The target is a DUF503 domain-containing protein from Eubacteriales, or possibly one domain of it.

Target sequence: MTTLSARLTFYIPYSVSLKDKRQVCRSLVEKTRNRFNVSIAEVDTQDAHKTLTLGIAVVSGDTAHAQRSLNQIIRFMEEHAEAELIDIEEGA

The binder is a nanobody, numbered sequentially along its chain rather than by an antibody scheme.

Starting design: QVQLQESGGGLVQAGGSLRLSCAASGSTSSIKFYGWYRQAPGKQREFVAISFGGFTKYAGSVKGRFTISRDNAKNTVYLQMNSLEPEDTAVYYCNVGNVGAEYWGQGTQVTVSA

The two are predicted to dock like this:
Amino acid sequence: MTTLSARLTFYIPYSVSLKDKRQVCRSLVEKTRNRFNVSIAEVDTQDAHKTLTLGIAVVSGDTAHAQRSLNQIIRFMEEHAEAELIDIEEGA
Amino acid sequence: QVQLQESGGGLVQAGGSLRLSCAASGSTSSIKFYGWYRQAPGKQREFVAISFGGFTKYAGSVKGRFTISRDNAKNTVYLQMNSLEPEDTAVYYCNVGNVGAEYWGQGTQVTVSA
């Protein structure tokens, strides 16, 4: 059994409030959970209205499958976020 | 190190159109987003439109009437403003940059008369 995690930081240039950020966060989290079996939550920068820091985690029977799943989720999140992915820290 | 020059503002009657331009010079390869904001007298500056990556976003009050676009060869972003209303009267500011630095133009006046 393998568990892998990543910490993703997104920049939201048009956000002027925490309400704007919460809309971006909710949309991305919902889209990602609808597509993947993934644990996902905001894990840092809760007080920054232009920065959204999400943690994700996956579990699989083997490491190769877990890594492929993690990579797919990261690509999906980058494609579907209304924000720019600026940092990825795996194993966080 | 990015300099911005807005143009295209002016006086127009309600229902009319204007096209704003913002030309960027200097270290333009670092620019990740291009946007427009506006500020009416006695009000706070408000978001109008932004383009970054393959994504665009508009304020609800201008969606369907305004269109943001870019000419990469000229490092210029445009705001096409159609069906203008007196409530669109403001100084319009170009805003460009990246996570590390944001740059603002000096603004161009748009006045929409009844």

The site joins two stretches of the target: Tyr11 on a strand with Pro13 and Tyr14 in the adjoining loop, and an acidic segment running from a helix (Glu79, His80) through a loop (Ala81, Glu82, Ala83) into a strand (Glu84, Ile86). All structures and binding changes here were computed, not measured. Each variant was built on the running best, initially the starting design, and compared with it.

According to the structural model, Ile50Leu/Lys57Arg decreased binding. In the binder's CDR2, Ile50 had rested against the target's Pro13 and Tyr14, while Lys57 lay on Tyr14 and formed a salt bridge with Glu82. Both changes preserved chemical character, yet the model could not place the variant reliably, so any shape mismatch remained a guess.

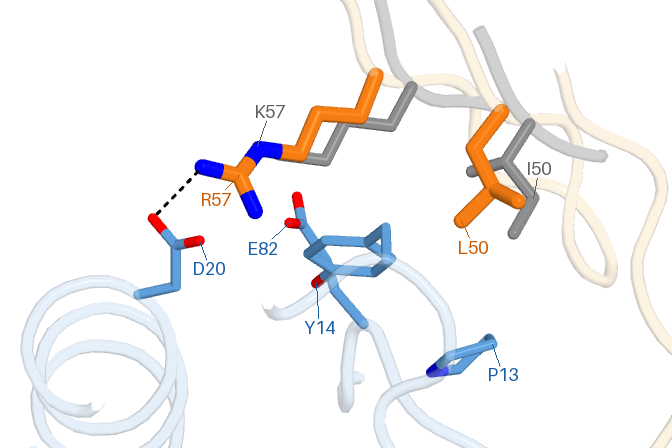
Ile50Leu/Lys57Arg near target Pro13, Tyr14 and Glu82, with old side chains gray, new ones orange and target residues blue. Each close-up shows one of several predicted models, with close polar atoms joined by dashes; the text goes by what most predictions agree on, which may be fewer bonds.

Adding Lys57Ser/Val99Leu was expected to make binding weaker. Serine lacks both the reach and the charge that Lys57 had used at the target's Glu82, and leucine added bulk where Val99, in CDR3, had met the target's Tyr11. No dependable pose emerged to show which mattered.

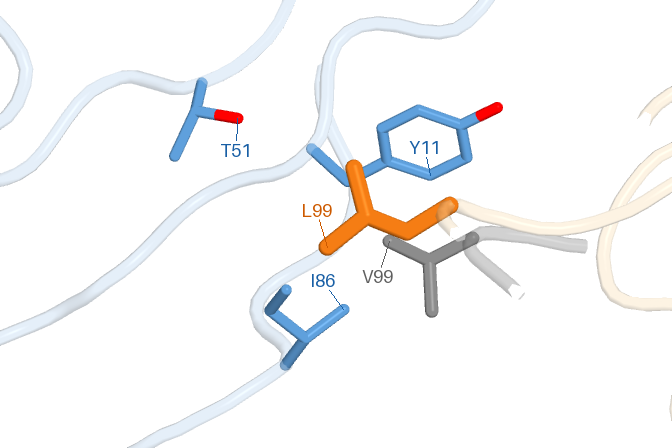
Val99Leu with target Tyr11, Thr51 and Ile86.

Per the model, binding after Phe33Leu/Ile50Val moved downward. Phe33, in CDR1, had covered the target's Tyr11 and Pro13, next to Ile50 on Pro13 and Tyr14. Shrinking both side chains may have left this patch underfilled, although the complex was too uncertain to confirm it.

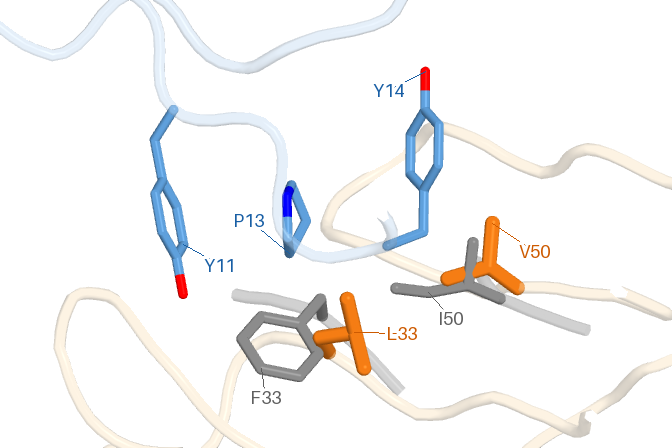
Phe33Leu/Ile50Val beside target Tyr11, Pro13 and Tyr14.

The Phe52Leu/Val99His substitutions greatly enhanced predicted affinity, and the variant became the running best. In CDR2, Phe52 had spanned the target's Pro13, Tyr14, Glu82 and Ala83, whereas leucine kept to the nonpolar Pro13 and Ala83. Position 99 exchanged its contact with Tyr11 for a backbone hydrogen bond to the target's Glu84.

The pose shifted too. The binder's framework Tyr37 hydrogen-bonded to the Pro13 backbone and its Glu102 settled against Tyr11, while the salt bridges from Lys57 to target Glu82 and from Glu102 to target Lys50 disappeared. A better overall seating apparently outweighed those charge pairs, though neither substitution could be credited alone.

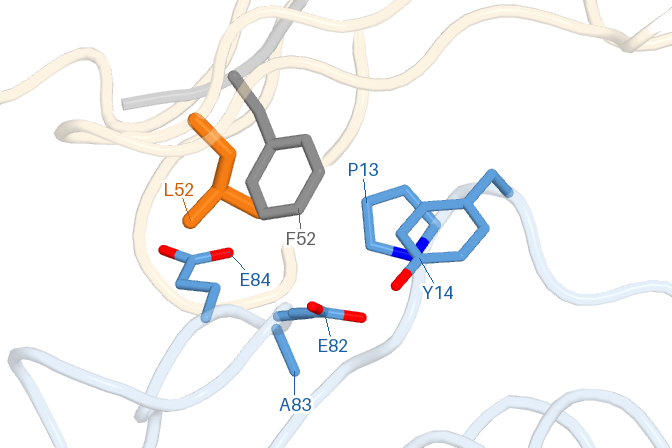
Phe52Leu among target Pro13, Tyr14, Glu82, Ala83 and Glu84.

According to the model, Phe33Ser/Phe55Asn decreased binding sharply. Ser33 lost the ring's contact with the target's Pro13, and the binder's Leu52 came away from that proline as well. In CDR2, Phe55 had lain against the target's Tyr14 and Glu82, but asparagine only grazed Glu79, Ala81 and Glu82. Small polar groups probably could not replace the surface these rings had buried.

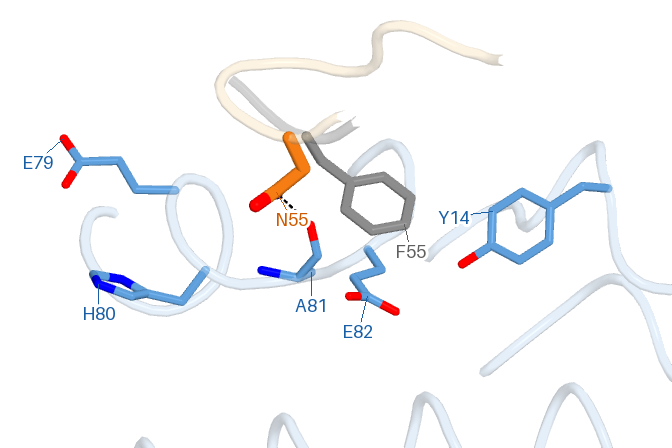
Phe55Asn with target Tyr14 and the stretch from Glu79 to Glu82.

With Phe33Ile/His99Arg, modelled binding became weaker. Ile33 still reached the target's Pro13 and also met Glu84, while Arg99 kept the backbone hydrogen bond to Glu84 without forming a salt bridge. The contacts did not explain the loss.

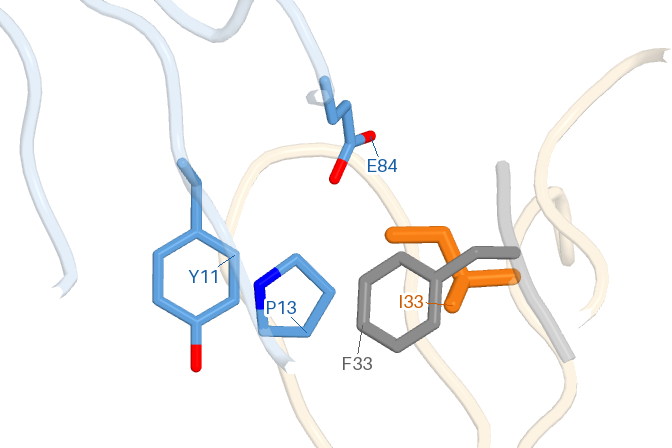
Phe33Ile near target Tyr11, Pro13 and Glu84.

Per the model, binding after Lys57Ile/Asn98Lys moved upward, making this the new running best. Lys57, already without its salt bridge, had contacted the target's Tyr14; isoleucine nestled against both Tyr14 and Glu82. The binder's Phe55 left Tyr14 and gained the target's His80 and Ala81. In CDR3, Lys98 only brushed the target's Glu84, as asparagine had. Improved CDR2 packing was a plausible cause, though the added positive charge near an acidic surface may have contributed.

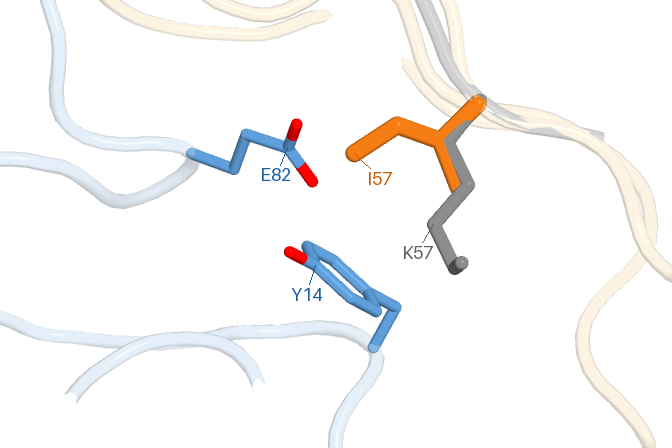
Lys57Ile with target Tyr14 and Glu82.

The Lys32Val/Phe55Leu substitutions greatly reduced predicted affinity. Val32, in CDR1, still touched the target's Glu84 but no longer offered a complementary charge. Leu55 retained Glu82 and lost His80 and Ala81, suggesting that it could not cover the end of the target's helix as the flat ring had.

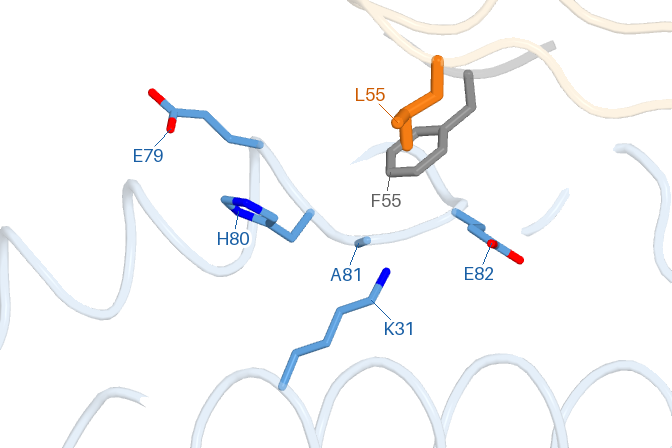
Phe55Leu near target Lys31, His80, Ala81 and Glu82.

According to the model, Phe55Leu/Ile57Phe decreased binding substantially. The pair removed the ring lying over the target's His80, Ala81 and Glu82, and put one where the compact Ile57 had fitted against Tyr14 and Glu82. The pose became unreliable, so crowding at 57 was only a possibility.

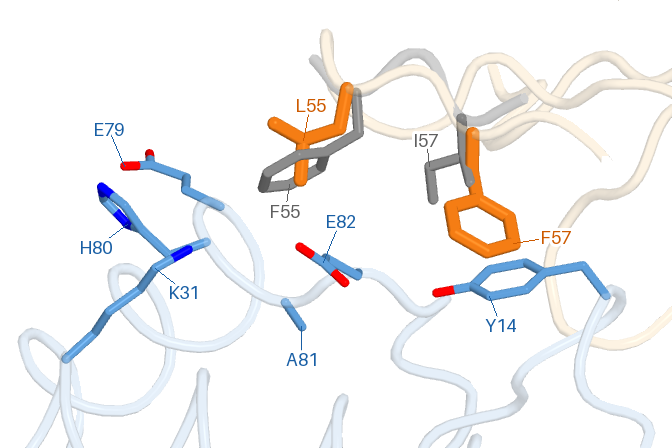
Phe55Leu/Ile57Phe with target Tyr14, His80, Ala81 and Glu82.

Adding Phe55Leu/Glu102Leu was expected to make binding much weaker. Besides the Phe55 ring, this removed the CDR3 glutamate that had leaned on the target's Tyr11 and hydrogen-bonded to it, a bond no leucine side chain can make. The model found no convincing placement, leaving the two effects unresolved.

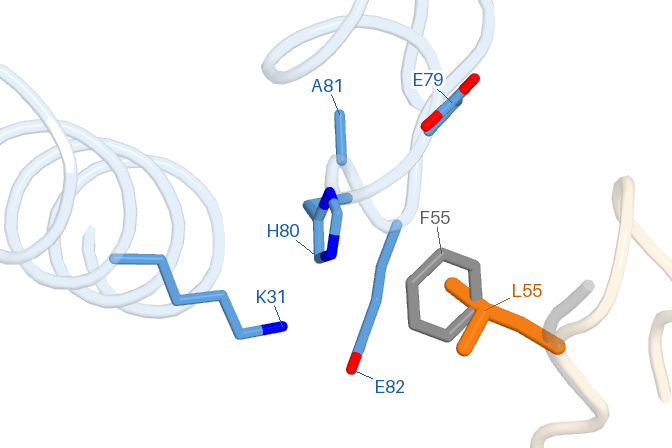
Phe55Leu, overlaid on the earlier design's pose, near target His80, Ala81 and Glu82.

Computed binding after Phe33Ile/Ile57Arg moved steeply downward. Phe33 had been in contact with the target's Tyr11 and Pro13, and Ile57 with Tyr14 and Glu82. Arginine might in principle have paired with Glu82, but there was no trustworthy pose to support that. Giving up an aromatic face and a compact hydrophobic group together may have cost too much.

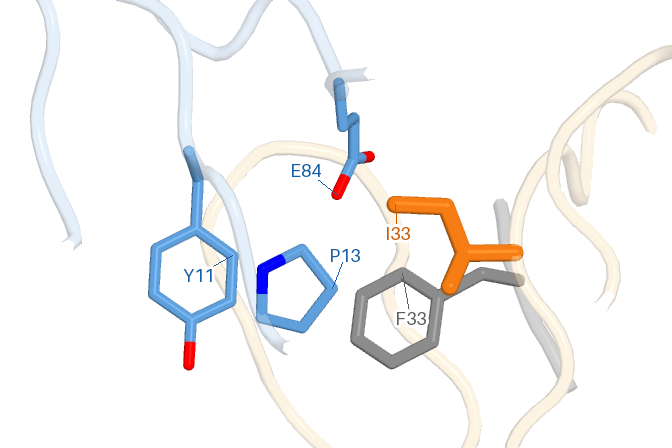
Phe33Ile beside target Tyr11, Pro13 and Glu84.

The Phe33Trp/Gly100Asp substitutions enhanced predicted affinity and were carried forward. Trp33 gave up the target's Tyr11, stayed on Pro13 and hydrogen-bonded to Glu84, which the indole NH permits and a phenyl ring does not. In CDR3, Gly100 had made a backbone hydrogen bond to Glu84, whereas Asp100 had no lasting contact. The binder's His99 now lay against Tyr11 and Ile86, and Glu102 kept only its hydrogen bond to Tyr11. Tryptophan was the more obvious contributor, but aspartate could have helped by reshaping the loop.

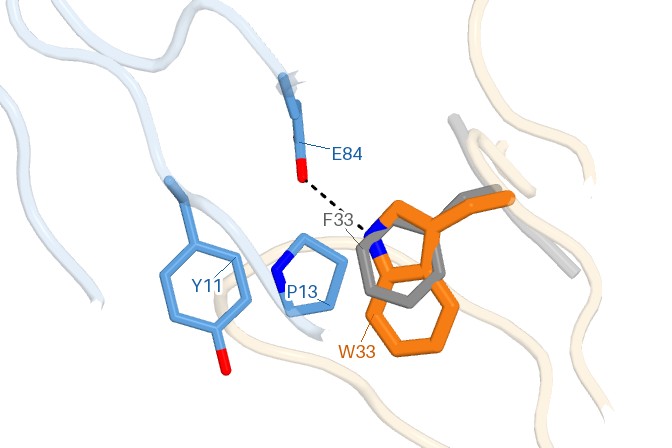
Phe33Trp with target Tyr11, Pro13 and Glu84.

According to the model, Lys32Tyr/Leu52Lys decreased binding markedly. Tyrosine removed a positive charge beside the target's Glu84, and lysine introduced one where Leu52 had sat on Pro13 and Ala83. Burying a charge against those nonpolar residues would be costly, though the variant's position was too uncertain to show this.

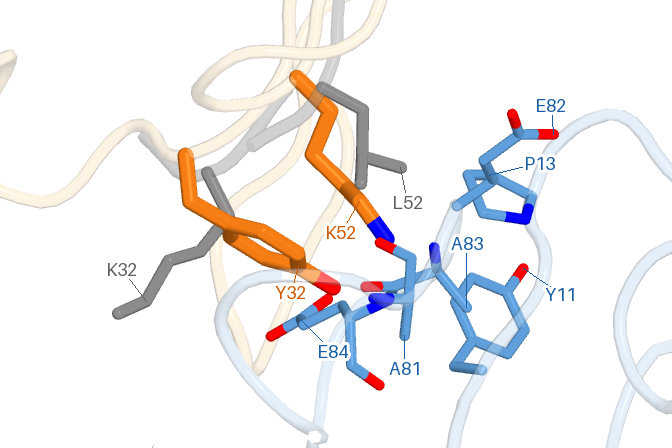
Lys32Tyr/Leu52Lys, overlaid on the earlier design's pose, near target Pro13, Ala83 and Glu84.

Adding Leu52Gln/Ile57Val was predicted to make binding far weaker. Gln52 traded leucine's packing against the target's Pro13 and Ala83 for a hydrogen bond to the Ala83 backbone, while Val57 kept Tyr14 and Glu82. The binder's His99 engaged Glu84 more extensively, but Phe55 lost His80 and Glu102 lost its bond to Tyr11. The new polar contacts seemed a poor exchange for the hydrophobic fit.

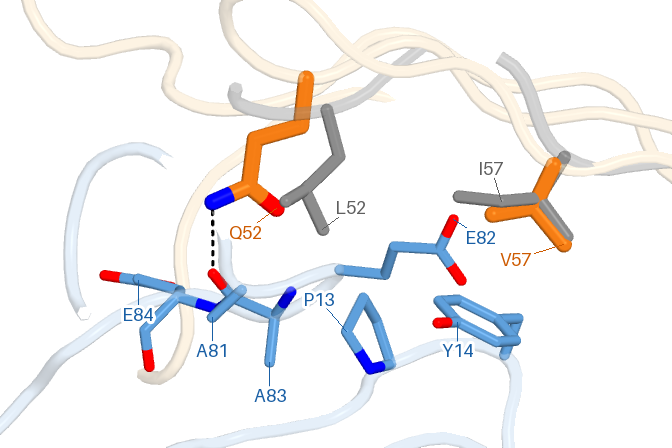
Leu52Gln/Ile57Val with target Pro13, Tyr14, Glu82 and Ala83.

Per the model, binding after Leu52Phe/Lys98Asp moved a long way downward. Phe52 lay along the target's Glu82, Ala83 and Glu84 and missed Pro13. Asp98 placed a negative charge close to Glu84, where repulsion was likely. Once more, the binder's His99 gained contact with Glu84 while Glu102 lost its hydrogen bond to Tyr11.

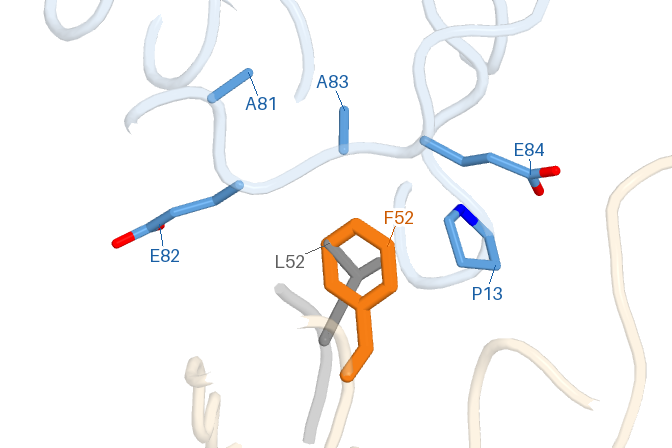
Leu52Phe near target Pro13, Glu82, Ala83 and Glu84.

The Ile50Val/Phe55Leu substitutions reduced predicted affinity. Val50, shorter by a methyl group, held the target's Tyr14 but lost Pro13, and Leu55 kept His80 and Glu82 but lost Ala81. An added hydrogen bond from the binder's His99 to Glu84 apparently did not make up for the thinner packing.

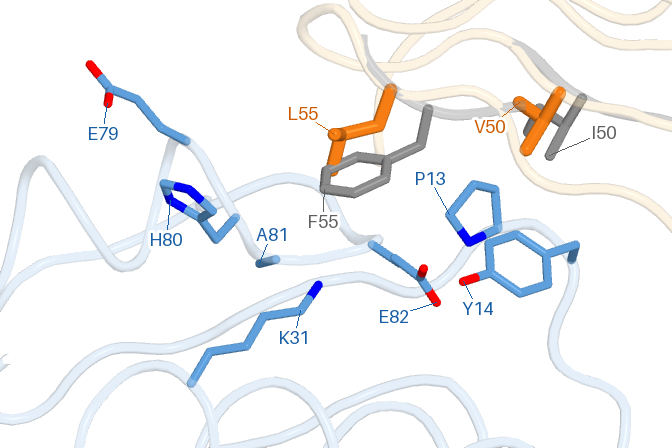
Ile50Val/Phe55Leu with target Pro13, Tyr14, His80, Ala81 and Glu82.

According to the model, Trp33Phe/Leu52Phe, which restored two starting residues, decreased binding strongly. Phe33 kept the target's Pro13 but could not hydrogen-bond to Glu84. Phe52 spread over Pro13, Tyr14, Glu82 and Ala83, yet the binder's Lys32 lost its contact with Glu84 and His99 lost its backbone bond there. Holding Glu84 appeared to matter more than the broader reach at 52.

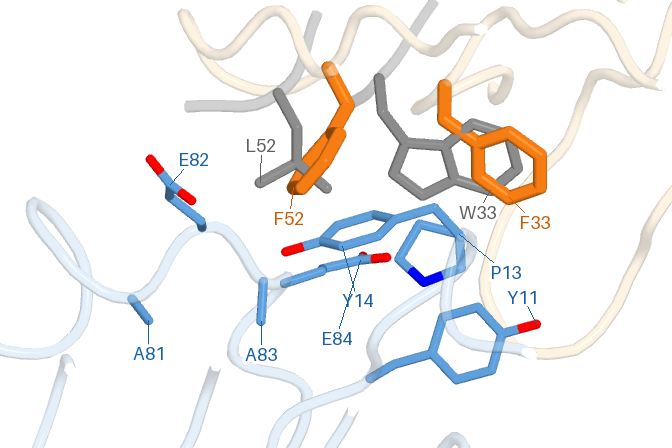
Trp33Phe/Leu52Phe among target Pro13, Tyr14, Glu82, Ala83 and Glu84.

Adding Phe55Tyr/Lys98Leu was expected to make binding much weaker. Tyr55 preserved the contacts with the target's His80, Ala81 and Glu82 and added a hydrogen bond to the His80 backbone. Leu98, like lysine, only skimmed Glu84. Although the binder's Glu102 returned to lean on Tyr11, His99 lost both Tyr11 and its backbone bond to Glu84. A disturbed CDR3 or the missing positive charge could have been responsible, so the tyrosine could not be judged separately.

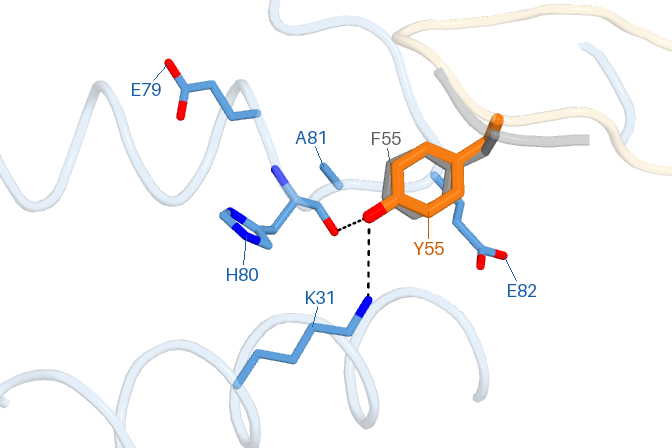
Phe55Tyr near target Glu79, His80, Ala81 and Glu82.

The best design overall carried Phe33Trp/Phe52Leu/Lys57Ile/Asn98Lys/Val99His/Gly100Asp. Its predicted binding was far better than that of the starting design, with moderate confidence in the modelled interface.

Final design: QVQLQESGGGLVQAGGSLRLSCAASGSTSSIKWYGWYRQAPGKQREFVAISLGGFTIYAGSVKGRFTISRDNAKNTVYLQMNSLEPEDTAVYYCNVGKHDAEYWGQGTQVTVSA

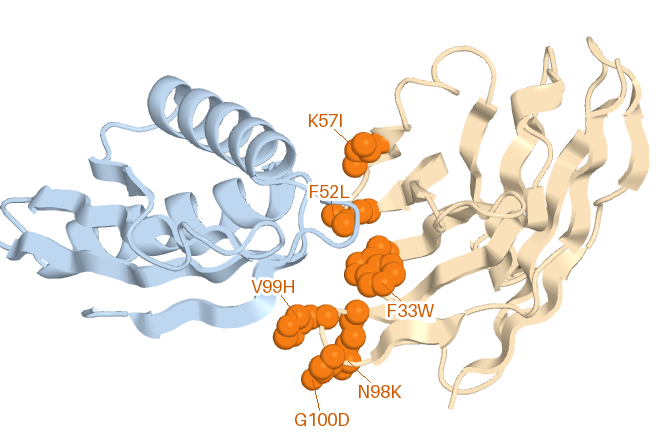
The whole final complex, with the target pale blue, the binder pale orange and side chains that differ from the start as orange spheres.

For this target, the predictions favored a well-fitted hydrophobic surface over Pro13 and Tyr14. The binder supplied it with framework Phe47 and Ile57 on Tyr14, Ile50 on both residues, and Leu52 on Pro13 and Ala83, while the Phe55 ring covered His80, Ala81 and Glu82. The target's Glu84 was best served by hydrogen bonds from Trp33, which also lay on Pro13, and from the His99 backbone, with positively charged Lys32 and Lys98 nearby. His99 also covered the target's Tyr11 and Ile86, and Glu102 provided a hydrogen-bonding partner for Tyr11.

The predictions disfavored smaller or nonaromatic side chains at binder positions 33 and 55, a shorter one at 50, polar, charged or aromatic replacements for Leu52, bulky ones at 57, and an acid at 98 beside the target's Glu84. Because substitutions always came in pairs, these preferences are inferences, best supported where they recurred, as at 33, 52 and 55. Overall, the model favored close packing and a firm hold on Glu84 over keeping the starting salt bridges.